# Reshaping a nanobody against a SUKH-4 immunity protein

The target was a SUKH-4 immunity protein from Streptomyces, possibly a single domain of it. Its binding site combined a helix with neighbouring strands and loops.

Target sequence: MASAPLRAPHAYPTTERMIMSNESIDEESPQFSMTQLHFRESVEDPRVPKYFDVPDEAIGSVYQALDFLEPVTIGAHGEFVKFGSTGLFGSILWDPRTGHVVQSGKSLEHVVLVNTNLERFSLCVRGLIERYPFDADEGGDSWDAAAQDVEDFLRHTDPEAYATEGNLWYELKWDIINGDFS

Starting nanobody: QVQLQESGGGLVQAGGSLRLSCTASGRTVSTLATGWFRQAPGKDREFVAAIRSKSGSTDNAGSVKGRFTISRDNAKNTVYLQMNSLKPEDTAVYYCAALAFGRITDADWYEYWGQGTQVTVSS

The two are predicted to dock like this:
Amino acid sequence: MASAPLRAPHAYPTTERMIMSNESIDEESPQFSMTQLHFRESVEDPRVPKYFDVPDEAIGSVYQALDFLEPVTIGAHGEFVKFGSTGLFGSILWDPRTGHVVQSGKSLEHVVLVNTNLERFSLCVRGLIERYPFDADEGGDSWDAAAQDVEDFLRHTDPEAYATEGNLWYELKWDIINGDFS
Amino acid sequence: QVQLQESGGGLVQAGGSLRLSCTASGRTVSTLATGWFRQAPGKDREFVAAIRSKSGSTDNAGSVKGRFTISRDNAKNTVYLQMNSLKPEDTAVYYCAALAFGRITDADWYEYWGQGTQVTVSS
């Protein structure tokens, strides 16, 4: 039975009542939420946790959690645990060798660093959601300032992840500059 | 859902110029990142240039920086690749492609593809 929170109209991992001042009623704003994922079938690898606590989603196609954890082989890189998707064809995965969160494209041949661990990935998703909608209605420099704020946050939270050009955080910055994720 | 059609390919002398067009139908180019990729015979497909949907910022492969310029005309729903100072090694089939979100320099992330247009640069 799904509960009907008084909070944000779209569910996020952390539910929390927020009331926008211009409505002075019980409307909710976007909130960060976590979900717990399990494998469909047990995995016999002591490096791999039995379940993952991951963000439920992030702003449309940037990231969504799967329904179940999926073991995935990526080319010559070995086995990973897929826990989410990004874009139409992208996978978000966990590397049991390093604890890194990585992304891979349609062919599952290459990996690109997203975050150095699940906790930092979750903090980055949370920080993004808390900054939405990035001052969409201001003219002039507001979009550049919003993008810079997100960049500074990501760089502080996980500097090695942000140094990876072309990953989902890097491409997200460019979308923020225009102020539209729809 | 989205159809992409390249045009403007052909034969050109080394040092010459050519402009490719990629016209979209189904969705506007302002909602998708658009990229150009090329594939020469016997070689892997490689990234050439891309323009982001929102910001309009561009990336170019190092091999074409300073020579190729990607641009967009939203009214015509068309993305252009202006190719100057062409060299024989630019000979390839050029594909336009589009994506909503992902790595714009990586073909593995592109959702929609045109059929390609041949560019041949003679020495």

Residues are numbered sequentially along each chain, without an antibody numbering scheme. Every structure and outcome here was computed, and none was measured in an experiment.

The nanobody's CDR2 loop initially met the target helix around E171, W174 and N178. Its CDR3 loop touched the same helix and extended across the target's strands to K106 and S107. Each candidate was built from, and compared with, the working design, meaning the best sequence so far.

## CDR2 and CDR3 along the target helix

The first candidate combined R52V, S53N and S57L in CDR2 with G102R in CDR3. In silico, these swaps lowered affinity sharply. Binder R52 had formed a salt bridge with target E171 and, like binder S57, rested against target W174, while binder S53 and G102 had made little or no contact. Valine could not supply that salt bridge, but the candidate had no reliable modelled pose, and no single swap could be blamed.

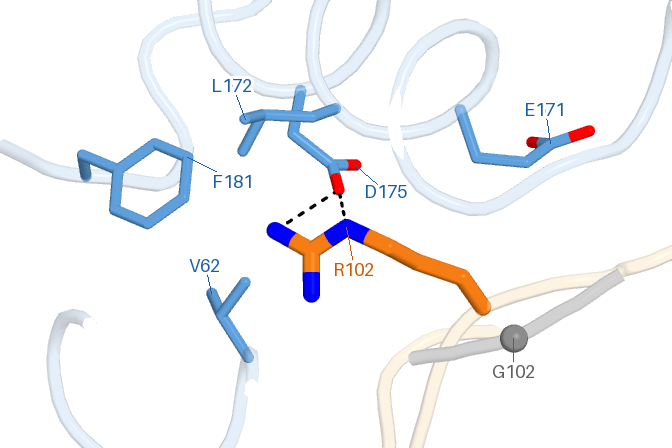
The G102R swap with target V62, E171, L172 and D175, showing the old side chain in gray, the new one in orange and target residues in blue. Only one of the repeated predictions is pictured each time, with dashes for its possible hydrogen bonds; the text counts only contacts that most of the models share.

Next came I104K alone, in CDR3. Computationally, this binder bound far less favorably than the working design and found no dependable pose. The isoleucine had only grazed target E171, so its contacts did not explain the loss. It may have supported the shape of the loop, a job poorly suited to a charged lysine.

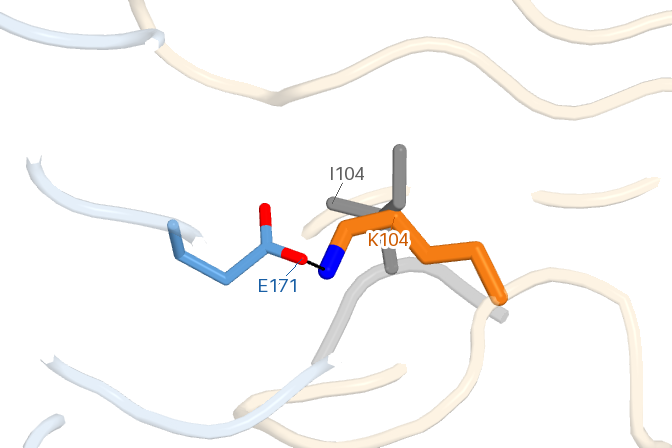
The I104K swap beside target E171.

K54R, I104S and W109Y together were expected to weaken binding greatly. Binder K54 had leaned on target D180, and binder W109 had covered target T86, G90, Q103, S104 and G105. The swaps shrank that aromatic ring and again replaced the binder's I104 with something polar, but with no convincing pose their effects could not be separated.

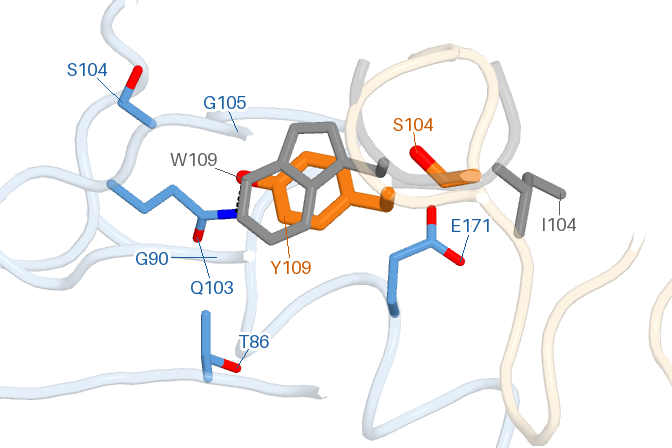
W109Y and I104S with target T86, G90, Q103, S104, G105 and E171.

Within the binder, the combination of S55D, F101M, R103N and E111L steeply decreased predicted affinity. Binder F101 had nestled among target V62, L168, E171 and L172, while binder S55, R103 and E111 had touched target N178, G166 and L88, respectively. The new pose was uncertain. Losing the ring or bringing aspartate near an acidic surface could each have contributed.

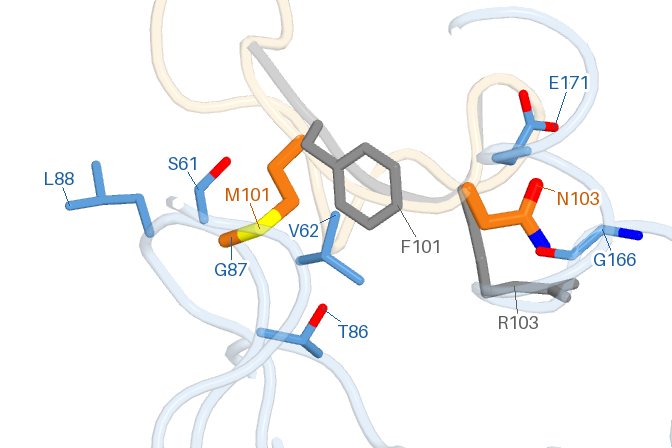
F101M and R103N, laid onto the earlier design's pose, with target V62, L88, G166 and E171.

## CDR3 across the target's strands and loops

The following candidate carried only D108Y, which in silico lowered affinity by a wide margin. Binder D108 had lain against target G105, K106 and S107, hydrogen bonding to the loop's backbone and to the S107 side chain. A compact carboxylate suits a turn lined with hydrogen bond donors. Tyrosine probably could not reproduce that fit, and no reliable pose emerged.

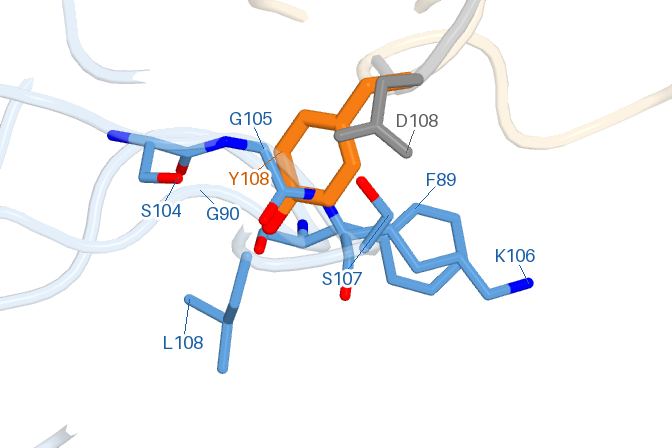
D108Y, laid onto the earlier design's pose, with target G105, K106 and S107.

With K54R, S57R, R103L and W109F, the binder's computed binding compared very unfavorably with the working design. Binder R103 had touched target V112 and hydrogen bonded to the backbone of target G166, which a leucine side chain cannot do. Phenylalanine offered the strands less surface than tryptophan, and arginine added bulk beside target W174. Without a trustworthy pose, the cause remained open.

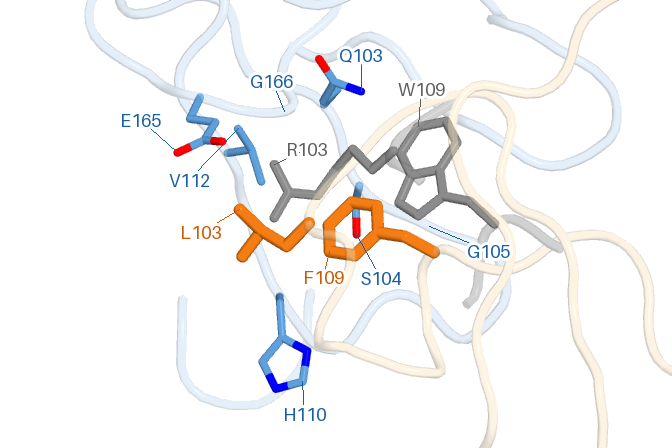
W109F and R103L with target Q103, S104, G105, V112 and G166.

The set K54R, I104S and W109F was expected to weaken binding severely. It differed from the earlier tyrosine candidate only by a hydroxyl at binder position 109, and it too lacked a stable placement. Neither smaller ring sustained the modelled complex alongside the other swaps.

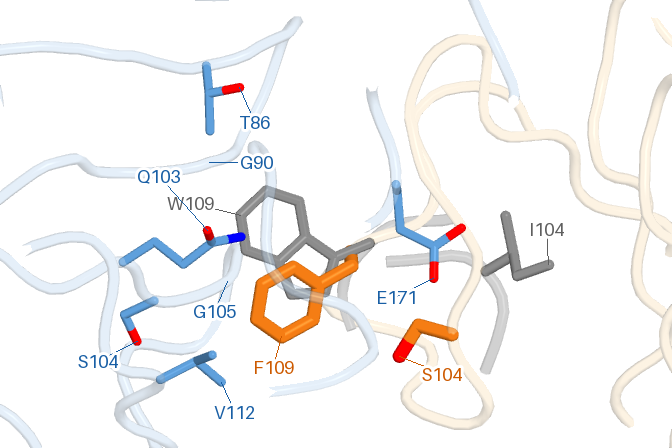
W109F and I104S with target T86, G90, Q103, S104, G105 and E171.

On its own, F101V greatly decreased the binder's predicted affinity and left its pose unresolved. The phenylalanine had reached target V62, L168 and L172. Valine is also hydrophobic, but it is short and branches close to the backbone, so it probably could not reach far enough into this patch.

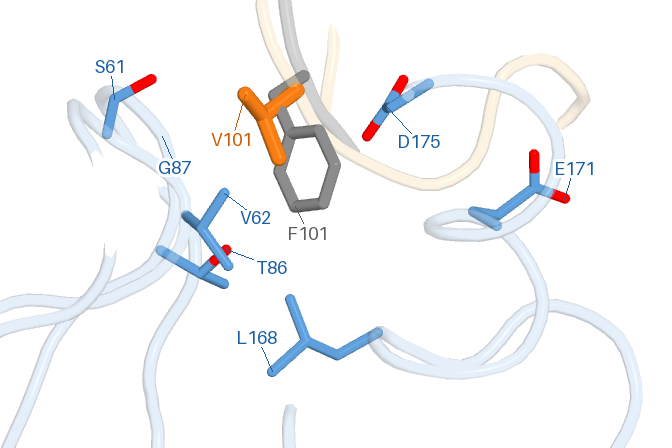
F101V with target S61, V62, L168, E171 and D175.

Another candidate joined S57R, R103L, I104S and E111V, and in silico its affinity fell steeply. Binder E111 had rested on target L88 and F89, so valine might have seemed a natural match, but it offered less reach. The swaps also altered the residues facing target W174, G166 and E171, and no credible pose showed which mattered.

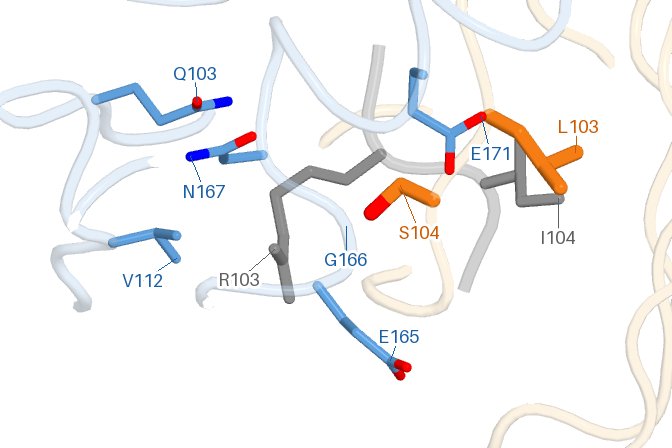
R103L and I104S, laid onto the earlier design's pose, with target V112, G166 and E171.

Computationally, the binder carrying R52N, K54Y, D108N and Y110L bound much less favorably than the working design. Binder Y110 had only brushed target F89, but the other swaps removed the charges facing target E171, D180 and the K106 loop. Disturbing both ends of the interface may have been too much, though the pose was too uncertain to tell.

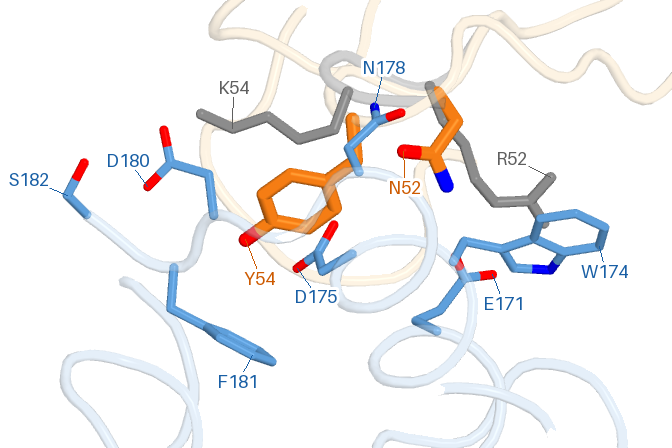
K54Y and R52N, laid onto the earlier design's pose, with target E171, W174, N178 and D180.

K54R, R103L and W109Y were expected to leave binding about as it was, and they were not carried forward. Binder R54 gained a salt bridge with target D180. Binder L103 gave up the hydrogen bond to target G166 but lay against Q103, G166 and N167 of the target. Binder Y109 lost touch with target T86 while hydrogen bonding to target Q103 and the S104 backbone.

These gains and losses apparently balanced. The earlier candidate with K54R and W109Y had carried I104S instead of R103L, which added to the suspicion that the binder's isoleucine mattered.

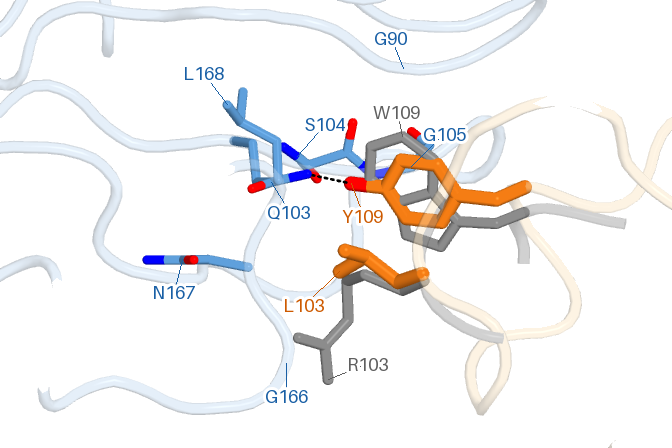
W109Y and R103L with target G90, Q103, S104, G105, G166 and N167.

## CDR2 around target N178

The single swap S55R greatly increased the binder's predicted affinity and became the working design. Serine had touched only target N178. Arginine stretched to target G140, W143 and I177, formed a salt bridge with target D144 and hydrogen bonded to the I177 backbone, while its own backbone bonded to that of target N178.

Its length and charge seemed to suit this spot, where an acid lay beyond a tryptophan. Nearby, binder R52 gained a salt bridge with target D175, and binder K54 shifted from target D180 to G179.

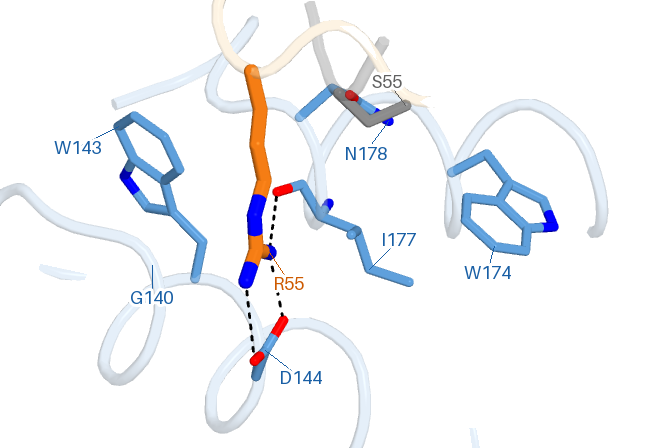
S55R with target G140, W143, D144, I177 and N178.

S57R was then tried alone, and in silico it lowered affinity drastically. In the working design, binder S57 hydrogen bonded to target N178 through both backbone and side chain. Arginine kept the backbone bond and the contact with target W174 but lost the side-chain bond, and binder R55 no longer lay against target I177. This position probably needed a polar group held closer to the backbone.

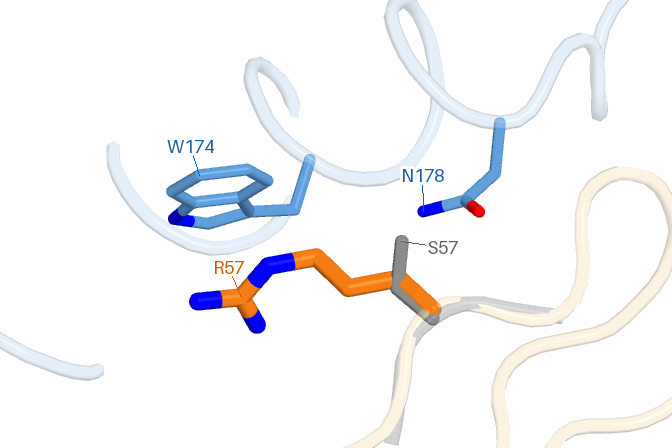
S57R with target W174 and N178.

Computationally, the binder carrying K54H bound comparably to the working design, which stayed unchanged. Histidine traded lysine's contacts with target G179 for packing and a hydrogen bond with target D180. Binder R103 regained target V112, but binder R52 lost its salt bridge to target D175 and binder I104 its backbone bond to target E171. The exchange appeared roughly even.

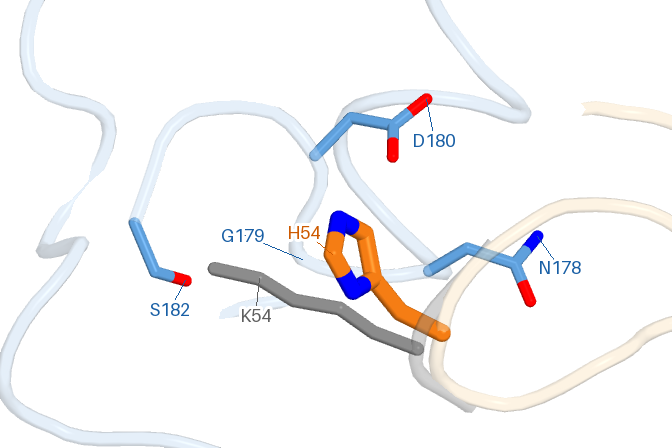
K54H with target N178, G179 and D180.

## The middle of CDR3 and the neighbouring CDR2

K54H returned alongside S57H and F101L, a combination expected to improve binding, and it became the working design. Binder H54 rested on target G179 and D180. Binder H57 kept serine's hydrogen bonds to target N178 and lay against both W174 and N178, while binder R55 added a bond to the target's G140 backbone.

Binder L101 left the helix contacts of phenylalanine and settled against target S61, V62 and G87, apparently reaching far enough where valine had not. Since K54H alone had been neutral, the gain presumably involved the other swaps, but neither was isolated.

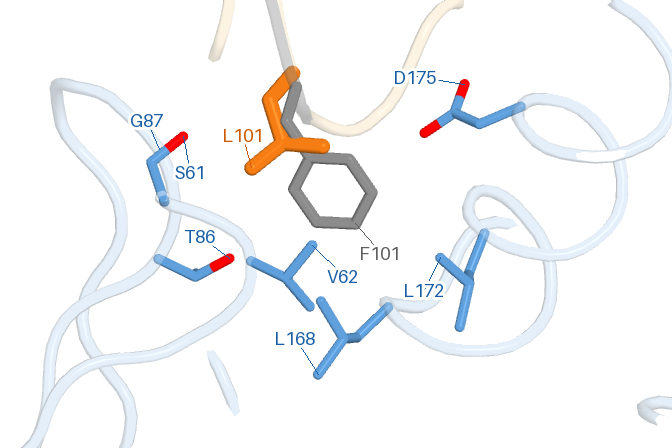
F101L with target S61, V62, G87, L168 and L172.

Within the binder, G56Y, G102L and W109N together caused a large drop in predicted affinity, with no reliable pose. Binder G56 had made a backbone hydrogen bond to target N178, and binder G102 had sat just beside target E171. Bulky replacements may have distorted the loops, while asparagine removed the ring covering the target's strands.

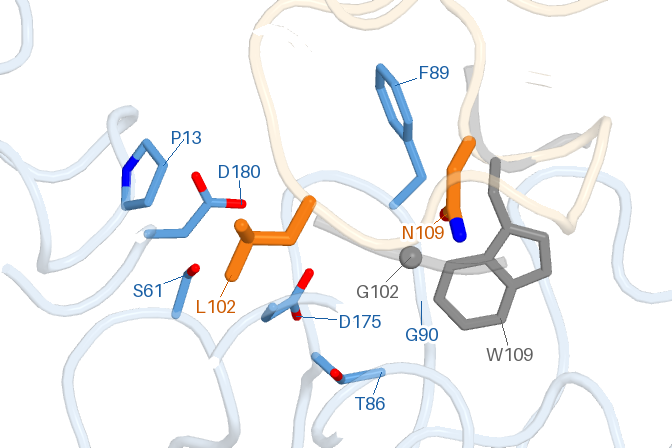
W109N and G102L with target S61, T86, F89, G90 and D175.

The next candidate carried L99Q, A100D, L101F and R103N. In silico, these swaps raised affinity, and they were kept. The restored binder F101 held on to target S61 and V62, gave up G87, and recovered L168, E171, L172 and D175. Binder N103 still touched target G166 but lost the hydrogen bond and the contact with target V112.

Binder Q99, like the leucine before it, made no steady contact, and binder D100 only skimmed target L88 and D175. Fuller packing by the ring was a plausible explanation, although no swap could be credited individually.

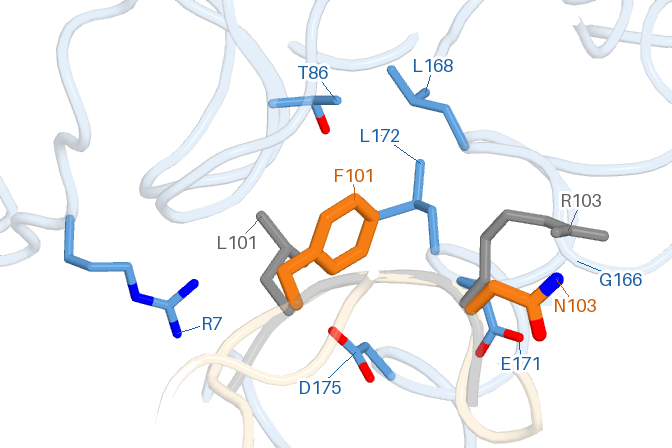
L101F and R103N with target G166, L168, E171, L172 and D175.

## What this target wants from a binder

That last candidate was the best overall, with a confidently modelled interface and far better predicted binding than the start. It differed from the start by K54H, S55R, S57H, L99Q, A100D and R103N.

Final nanobody: QVQLQESGGGLVQAGGSLRLSCTASGRTVSTLATGWFRQAPGKDREFVAAIRSHRGHTDNAGSVKGRFTISRDNAKNTVYLQMNSLKPEDTAVYYCAAQDFGNITDADWYEYWGQGTQVTVSS

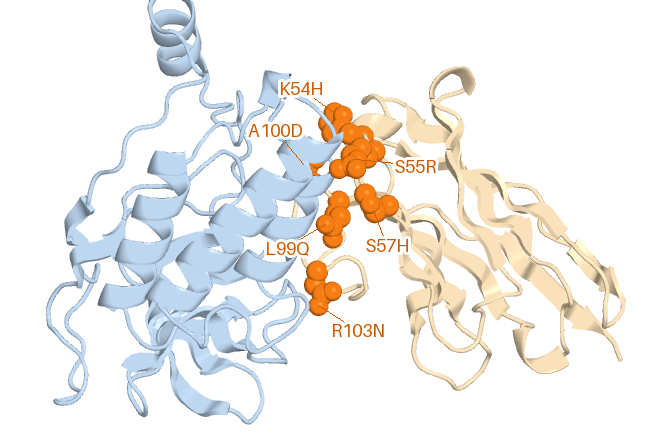
The final complex, with the target in pale blue, the binder in pale orange and side chains that differ from the start as orange spheres.

In CDR2, the predictions most clearly favored arginine at binder position 55, reaching past target W143 to D144. The best design also kept binder R52 paired with target E171, and used G56 and a compact polar residue at 57, serine or histidine, to hydrogen bond with target N178. Position 54 accommodated lysine, arginine or histidine near target D180.

In CDR3, they favored a sizeable hydrophobic residue at binder position 101, with phenylalanine giving the broadest contact, and an aromatic at 109 over the target's strands. Binder D108 suited the target's K106 and S107 loop, and I104 appeared worth keeping despite its slight contact. Position 103 was more forgiving.

The predictions argued most directly against arginine at binder position 57, valine at 101, lysine at 104 and tyrosine at 108. Although the site was rich in acidic residues, they favored positive charge selectively, where a side chain could reach a partner without disturbing the existing contacts.